The binder covers a largely nonpolar patch of inosine-5'-monophosphate dehydrogenase, an enzyme of guanine nucleotide synthesis. Helices bearing alanine, valine, isoleucine and phenylalanine form the middle of the patch, and the loops around it supply glycines, an aspartate and an arginine.

Target sequence: MKVRDILRVKGGTLYTVSPDETLARAVETMAQFDIGSLAVMEHGELVGMLTFREVIGAIARNGGTVGDTTVRSIMDDHPMTCTPETELDQVRPMMLERHTRYMPVMDNRMLMGVISFYDVAKAVVEMQSFENKMLKAYIRDWPEEEAAEPRPDDPAQPAAAR

Starting binder, a 66-residue minibinder: SEREFEIFANVVRQLFGLLVRHGFIESLKDLLPALRRLYEKAKREGDKQMADFAKEMIEKVEEALQ

Computed backbone of the complex, before any changes:
């Protein structure tokens, strides 16, 4: 299953904000549409992500003053992204590595959508042929096996067994 | 000012509502120390309006985490 399959189920609606918009207006947009993230767009390009993490951080730092705070000043300006062709079993490790619940989906610099860990879980529930045994093994063994093990990746010669 | 307070209070209330609605427990836990710092600052400065608001939000977050 690929990320494009998740987008097909979730829908293609994009919720965006300008980096010049205020924090207050951005949170209002999140509340209006009942969403936890906004893609920050400038001149048709993705320049960042704004999520609950960035908003909470701003509250913690600014202590009761948010009126002049811009999205640009608090956004994640280097979000981890994926493509419509990214495999589902790659998405969870990517989200865990970056400690992110949201990931922009990019196709040749075009923003196709945003997926969350919830979107991935929902898609899995709706799919009947999911390989539960492989999924359980993958989850149980991360990150200790994935990060730590050297492996022979080149049987130096096919004749090495000879 | 009263307008600045209302803008800030609305941001915090909207954030709280979204975190509860989406079940984001770790984010609610992260909001709690920010609100506690706000409360202590407001008390030190004699800002009763902000102190009362921060106390209200702390109680709501604590209840949501139970």
């Amino acid at each position: 299953m690929k990320v494009r399959d998740i987008l097909r189920v979730k829908g293609g609606t994009l919720y965006t904000v300008s980096p010049d918009e205020t924090l207050a207006r951005a949170v209002e947009t999140m509340a209006q549409f009942d969403i936890g993230s906004l893609a920050v767009m400038e001149h048709g390009e993705l320049v960042g992500m704004l999520t609950f993490r960035e908003v909470i951080g701003a509250i913690a730092r600014n202590g009761g003053t948010v009126g002049d705070t811009t999205v640009r000043s608090i956004m994640d300006d280097h979000p981890m992204t994926c493509t419509p062709e990214t495999e589902l079993d790659q998405v969870r490790p990517m989200m865990l590595e970056r400690h992110t619940r949201y990931m922009p989906v990019m196709d040749n610099r075009m923003l196709m959508g945003v997926i969350s860990f919830y979107d991935v879980a929902k898609a899995v529930v709706e799919m009947q042929s999911f390989e539960n045994k492989m999924l359980k093994a993958y989850i149980r063994d991360w990150p200790e096996e994935e990060a730590a093990e050297p492996r022979p990746d080149d049987p130096a010669q096919p004749a090495a067994a000879r | 000012s009263e307008r600045e307070f209302e803008i800030f209070a609305n941001v915090v209330r909207q954030l709280f509502g979204l975190l509860v609605r989406h079940g984001f427990i770790e984010s609610l836990k992260d909001l709690l120390p920010a609100l506690r710092r706000l409360y202590e600052k407001a008390k030190r400065e004699g800002d009763k309006q902000m102190a009362d608001f921060a106390k209200e939000m702390i109680e709501k977050v604590e209840e949501a985490l139970q």

All structures and changes in binding described here are computed, by a model that scores predicted interfaces, and none is measured. Each variant is compared with its parent, the best design up to that point.

At the start, the binder's first helix lays F8, V11, Q14, L15, L18 and L19 along the patch, then meets target D34 with R21 and H22. Binder F24, in the following loop, rests on target F52, R101 and Y102, and A34 of the second helix touches target A60.

## Variant 1: positions 7, 24 and 27

The changes I7→F, F24→M and S27→L together score far below the starting design. Binder L27 packs on target F52 and I56, where serine only grazed I56. However, M24 keeps only F52 of the phenylalanine's partners, giving up target R101 and Y102, and F7 finds no steady contact. The added nonpolar packing does not rescue the combination, and the loss cannot be assigned to one change.

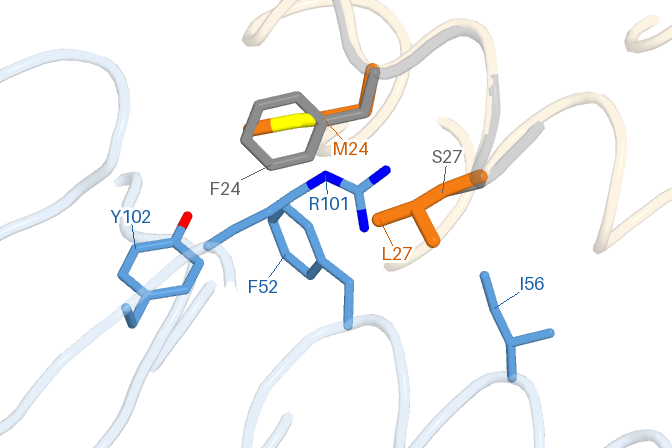
F24→M and S27→L near target F52, I56, R101 and Y102, with old side chains in gray, new ones in orange and target residues in blue. In every panel, a dashed line is a polar contact in that particular model; the description keeps to bonds found in a majority of the models.

## Variant 2: positions 10 and 27

With N10→T and S27→N, the design scores above its parent. Binder position 10 has no steady target contact in either form. N27 packs on target I56 and hydrogen-bonds to target R101, whose guanidinium group is a natural donor to an amide oxygen. This makes position 27 the likelier source of the gain, although it is not tested alone. Both changes are carried forward.

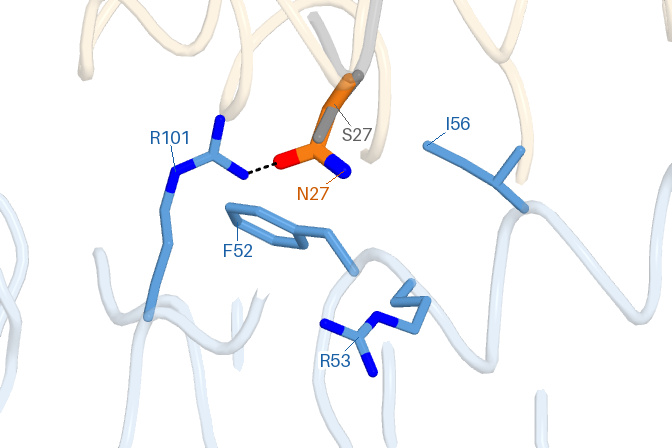
S27→N with target F52, R53, I56 and R101.

## Variant 3: positions 7, 14 and 22

Combining I7→Y, Q14→E and H22→M gives a score far below the parent's. The model cannot place this binder reliably, so only the old contacts are informative. Binder H22 hydrogen-bonds to both the side chain and backbone of target D34, which methionine is poorly equipped to do. E14 also introduces a charge where glutamine lay on target A31. Either could contribute.

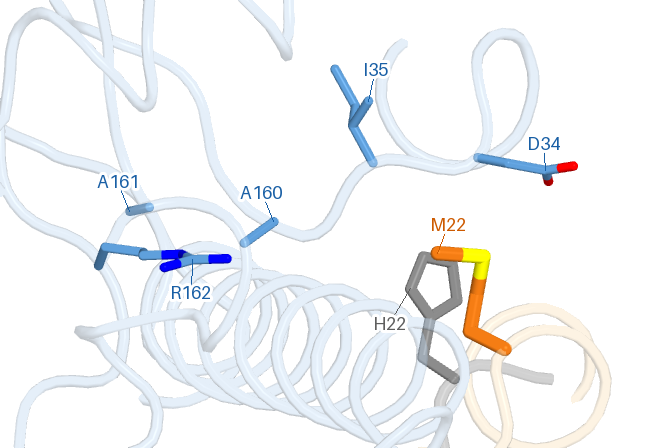
H22→M with target D34, I35 and A161.

## Variant 4: positions 4, 34 and 43

The variant carrying E4→M, A34→V and K43→R scores above the parent. Binder M4 reaches target T65, where glutamate had no steady contact, and V34 extends the alanine's contact with target A60 to I59. Position 43 stays clear of the target. Elsewhere, binder F8 trades target T65 for G63, while L15 loses target I56 and M50 loses target G64. The new nonpolar packing may outweigh these losses, and all three changes pass into the next parent.

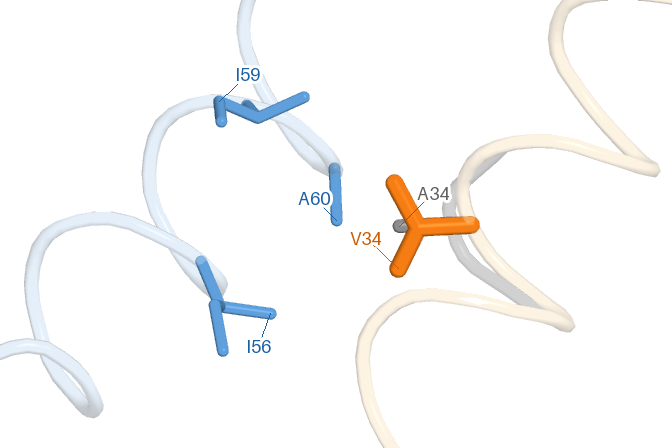
A34→V with target I56, I59 and A60.

## Variant 5: position 34

The reversion V34→A, made alone, scores far below the parent. Alanine still touches target A60 but no longer reaches I59, and binder F24 loses target Y102. Valine's extra methyl groups appear to fill a nonpolar space between the helices, which suggests that it contributed much of the preceding gain. V34 stays.

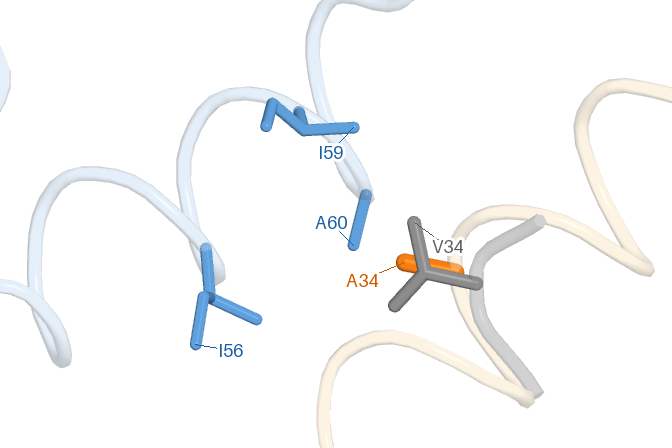
V34→A with target I56, I59 and A60.

## Variant 6: positions 14 and 24

Q14→M paired with F24→Y scores below the parent. Binder M14 spreads from target A31 onto V27 and E28. Y24 keeps target F52 and now hydrogen-bonds to Y102, but it leaves R101. The contacts do not clearly explain the decline, and they show that wider packing and a new hydrogen bond need not improve predicted binding.

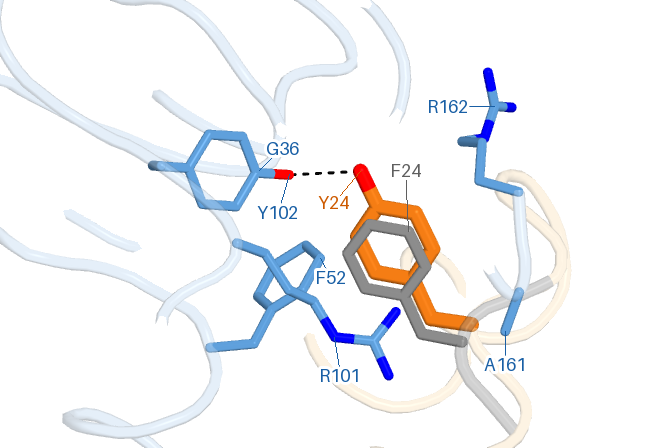
F24→Y with target F52, R101 and Y102.

## Variant 7: positions 14, 18 and 26

A design with Q14→M, L18→R and E26→D falls far below the parent in score, and its placement on the target is uncertain. Binder L18 normally nestles among target M30, A31, D34 and F52. Arginine there would bring a long, charged side chain into mostly nonpolar surroundings, a plausible cost even with an aspartate nearby. Shortening binder E26, which only brushes target R101, has an unknown effect.

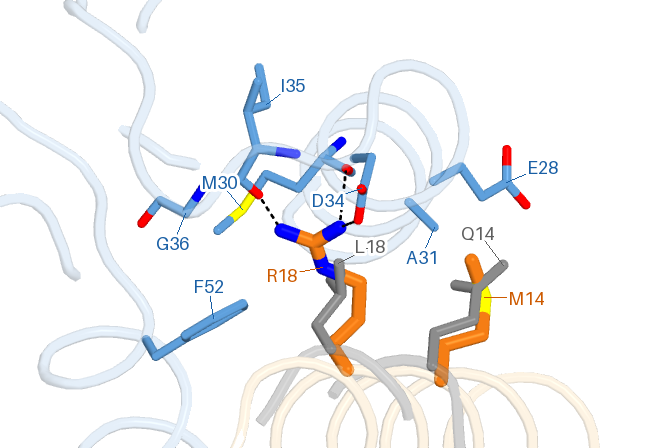
L18→R and Q14→M with target E28, M30, A31, D34 and F52.

## Variant 8: positions 8, 18 and 50

F8→L, L18→G and M50→Y jointly score far below the parent. No dependable binding arrangement emerges. In the parent, the ring of binder F8 lies on target G63, G64 and V66, where the glycines leave backbone exposed to a flat side chain. Leucine may cover this less well, while glycine at 18 removes a packed side chain and tends to destabilize helices. Binder M50 had only marginal contact with target G64.

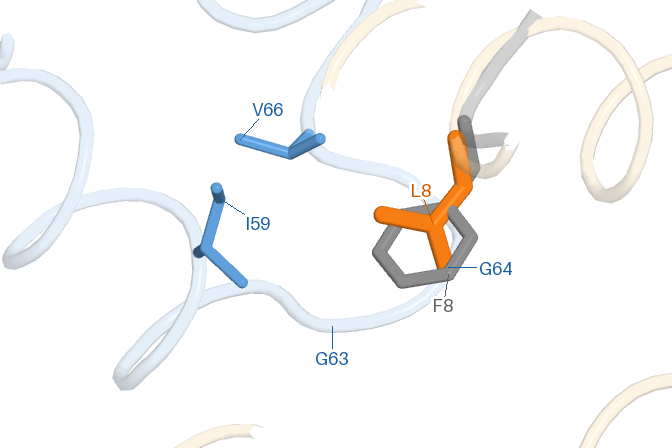
F8→L, laid onto the parent's pose, with target I59, G63, G64 and V66.

## Variant 9: position 15

On its own, L15→W scores far below the parent. Binder L15 sits against target F52 and V55 in the middle of the interface, and with tryptophan the model no longer settles on a trustworthy complex. Both residues are hydrophobic, so size and shape are the probable problem: an indole ring may hold the helices apart.

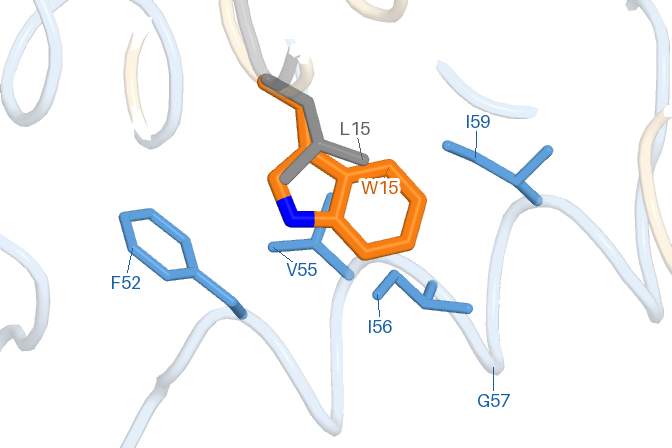
L15→W, laid onto the parent's pose, with target F52, V55, I56 and I59.

## Variant 10: positions 21, 27 and 31

Introducing R21→H, N27→Y and L31→K leaves the score far below the parent's. The predicted complex is unreliable, and each change disturbs an existing interaction. Histidine, shorter and mostly neutral, is a poor substitute in binder R21's salt bridge with target D34. Y27 replaces the small amide bonded to target R101, and K31 puts a charge where leucine packed on target I56. Their separate costs are unknown.

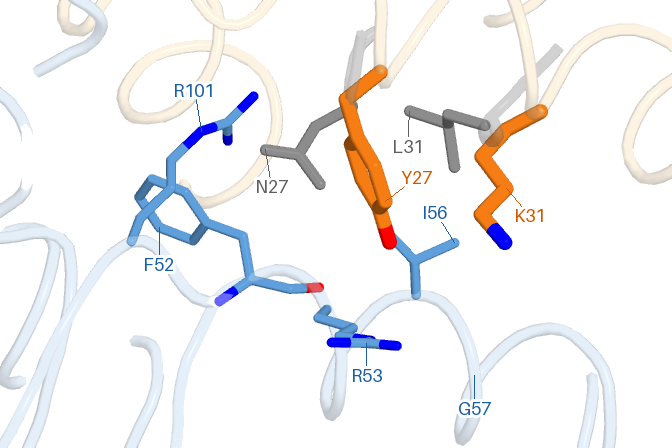
N27→Y and L31→K, laid onto the parent's pose, with target F52, R53, I56 and R101.

## Variant 11: position 37

R37→I scores about level with the parent. Binder R37 only skims target A60, and isoleucine makes no lasting contact. Binder V11 loses target V27 and F24 loses target Y102, with little net effect. Position 37 seems peripheral, so a more hydrophobic residue has little to bury. The parent keeps its arginine.

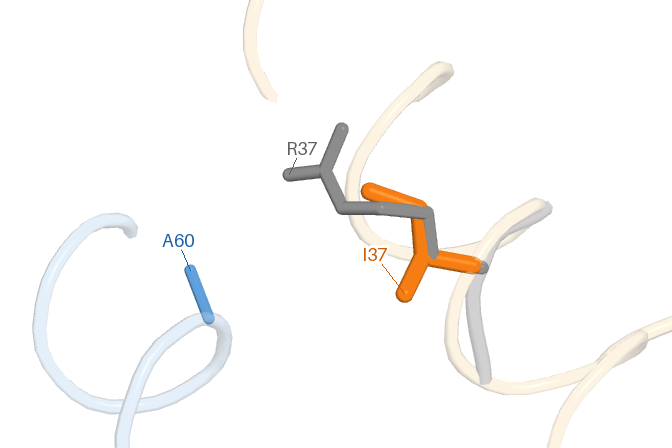
R37→I with target A60.

## Variant 12: positions 18, 22 and 24

With L18→W, H22→Q and F24→Q, the variant scores far below its parent and cannot be positioned with confidence. Tryptophan may overfill the site of binder L18 between target M30, A31 and F52. Glutamine can form hydrogen bonds but may not reproduce H22's geometry at target D34, and Q24 removes the ring that lay on target F52, R101 and Y102. No single cause can be identified.

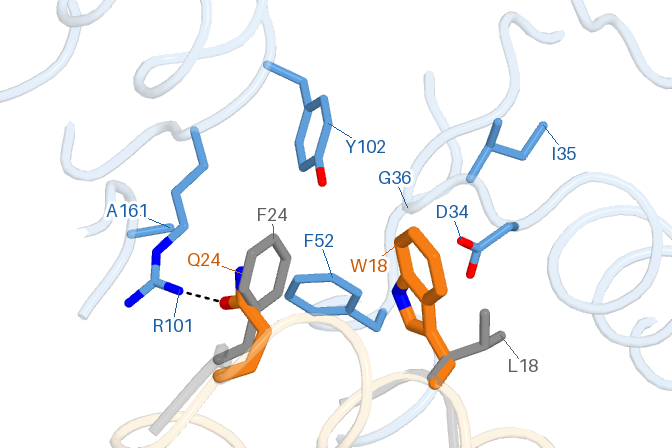
L18→W and F24→Q with target D34, F52, R101 and Y102.

## Variant 13: position 4

After M4→G, the score is essentially unchanged. The binder loses its contact with target T65, so this packing at the edge of the patch appears to be worth little. That further supports V34 as the useful change in variant 4. The parent, with M4, is retained.

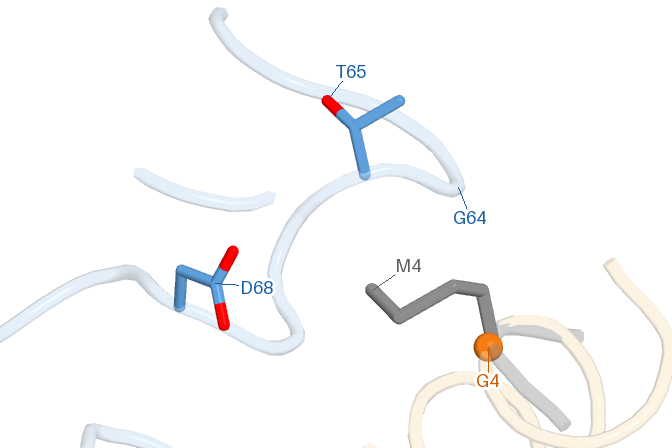
M4→G with target G64, T65 and D68.

## Variant 14: position 18

The single change L18→Q scores far below the parent. Binder Q18 still packs on target A31 and F52, and it hydrogen-bonds to the backbone of target M30 and I35. Binder L15 regains target I56, but H22 loses its bond to the backbone of target D34 and F24 loses target Y102. The new bonds probably fail to repay the cost of stripping water from an amide and disturbing its neighbors. A preference for leucine's size and nonpolar surface also fits the variants containing arginine, glycine and tryptophan here.

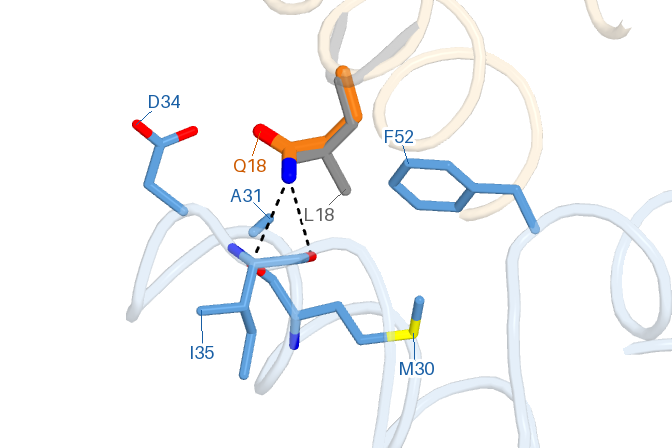
L18→Q with target M30, A31, D34, I35 and F52.

## Variant 15: positions 7 and 27

Together, I7→F and N27→Q score far below the parent. The binder's position becomes uncertain. Glutamine keeps the amide of binder N27 but extends it by a carbon, which may spoil its fit between target I56 and R101. Phenylalanine adds bulk where binder I7 touches target G67. As F7 also appeared in variant 1, either change remains suspect.

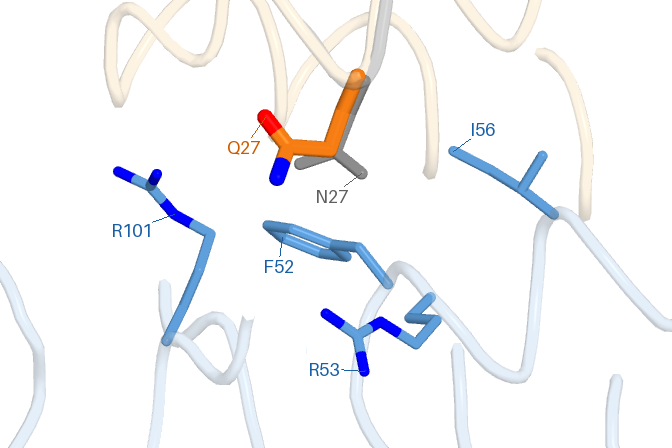
N27→Q with target F52, R53, I56 and R101.

## Variant 16: position 24

F24→D alone scores above the parent. The binder gives up the ring's packing on target F52, R101 and Y102, and D24 forms a salt bridge with R101. Binder E26 now pairs with the same arginine, and H22 gains packing on target I35 and F52, although V11 loses target V27. Charge complementarity plausibly explains the gain, with H22 partly replacing the ring. The methionine, tyrosine and glutamine tried here, each alongside other changes, offered no negative charge. This variant becomes the parent.

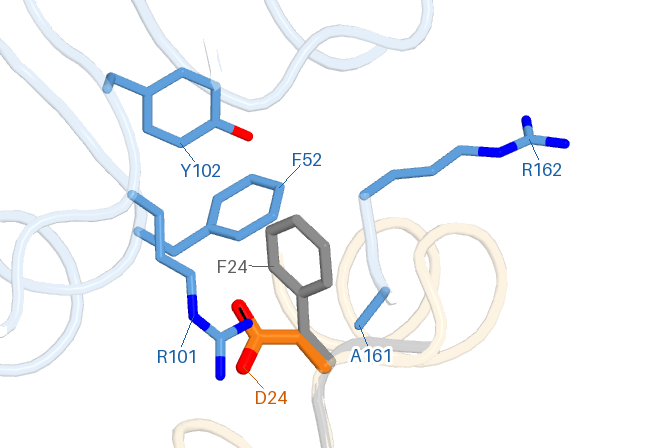
F24→D with target F52, R101 and Y102.

## Variant 17: positions 7 and 8

The pair I7→Y and F8→K scores below the new parent. Binder Y7 makes far more contact than isoleucine did, packing on target A24, V66 and G67 and hydrogen-bonding to the backbone of A24 and V66. K8, however, only grazes target N62 and V66, whereas phenylalanine covered I59, G63, G64 and V66. Binder Q14 gains target V27, and M4 loses target T65. The lost ring at position 8 probably outweighs whatever tyrosine adds.

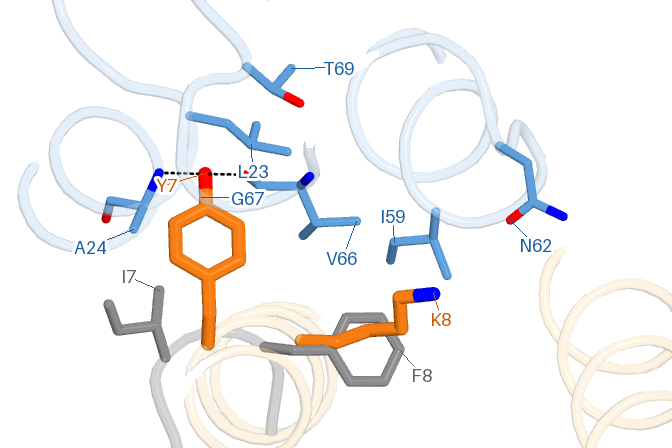
F8→K and I7→Y with target A24, I59, N62, V66 and G67.

## Variant 18: positions 19, 23 and 34

L19→N, G23→A and V34→N bring the score far below the parent's, with no credible placement on the target. The asparagines put polar amides where binder L19 packed on target F52 and V34 on target I59 and A60, surfaces that offer little hydrogen bonding. Binder G23 has no steady target contact, though alanine could strain its loop. These effects cannot be separated.

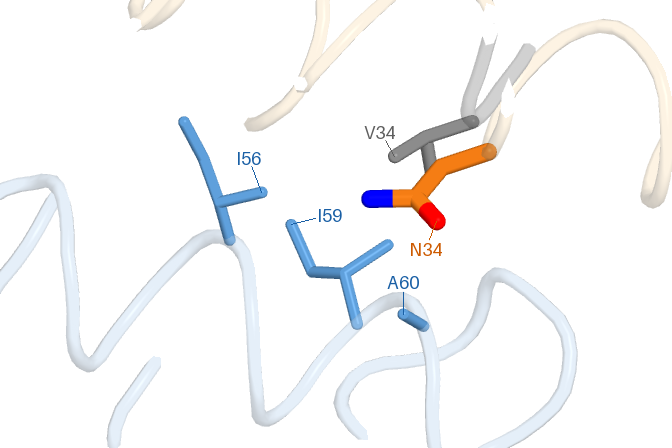
V34→N with target I56, I59 and A60.

## Variant 19: positions 15, 18 and 21

The combination of L15→I, L18→A and R21→Y scores far below the parent. Binder I15 keeps target F52 and V55 and adds V27, which binder V11 also regains. A18 retains only target F52, leaving M30, A31 and D34. Y21 packs on target D34 without a salt bridge, and binder H22 loses its packing and side-chain hydrogen bond there. Reduced packing at 18 and weaker pairing with the aspartate are both likely contributors.

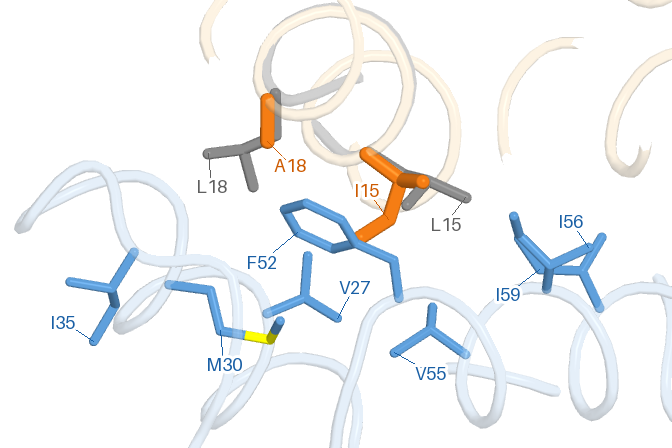
L15→I and L18→A with target V27, M30, F52 and V55.

## The resulting interface

The best design overall is variant 16, which scores far above the start and has a confidently predicted interface. It carries E4→M, N10→T, F24→D, S27→N, A34→V and K43→R.

Final binder: SERMFEIFATVVRQLFGLLVRHGDIENLKDLLPVLRRLYEKARREGDKQMADFAKEMIEKVEEALQ

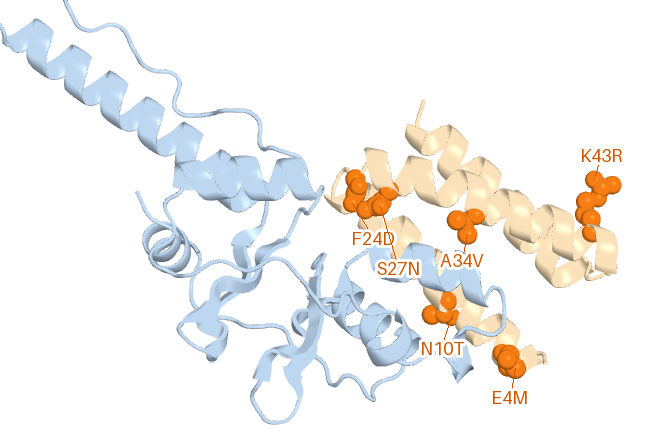
The whole final complex, with the target in pale blue, the binder in pale orange and side chains that differ from the start as orange spheres.

The predictions favor a closely fitted nonpolar center. Binder L15 and L18 suit the surface around target F52, and V34 fills the space beside target I59 and A60. Single changes support each of these, showing large predicted losses for tryptophan at 15, glutamine at 18 and alanine at 34. Less directly, the combined changes favor an aromatic F8 over the target's glycine-rich loop, and leucines at binder positions 19 and 31 against target F52 and I56.

At the rim, the predictions favor complementary polar groups. Target D34 takes a salt bridge from binder R21 and hydrogen bonds from H22, while target R101 pairs with the acidic D24 and E26. Binder position 27 seems best served by a compact asparagine, which in the final model packs on target I56 without its earlier bond to R101. Positions 4 and 37 tolerate the changes tried. The features to avoid are oversized, undersized or polar side chains in the center, and the loss of the binder's partners for target D34.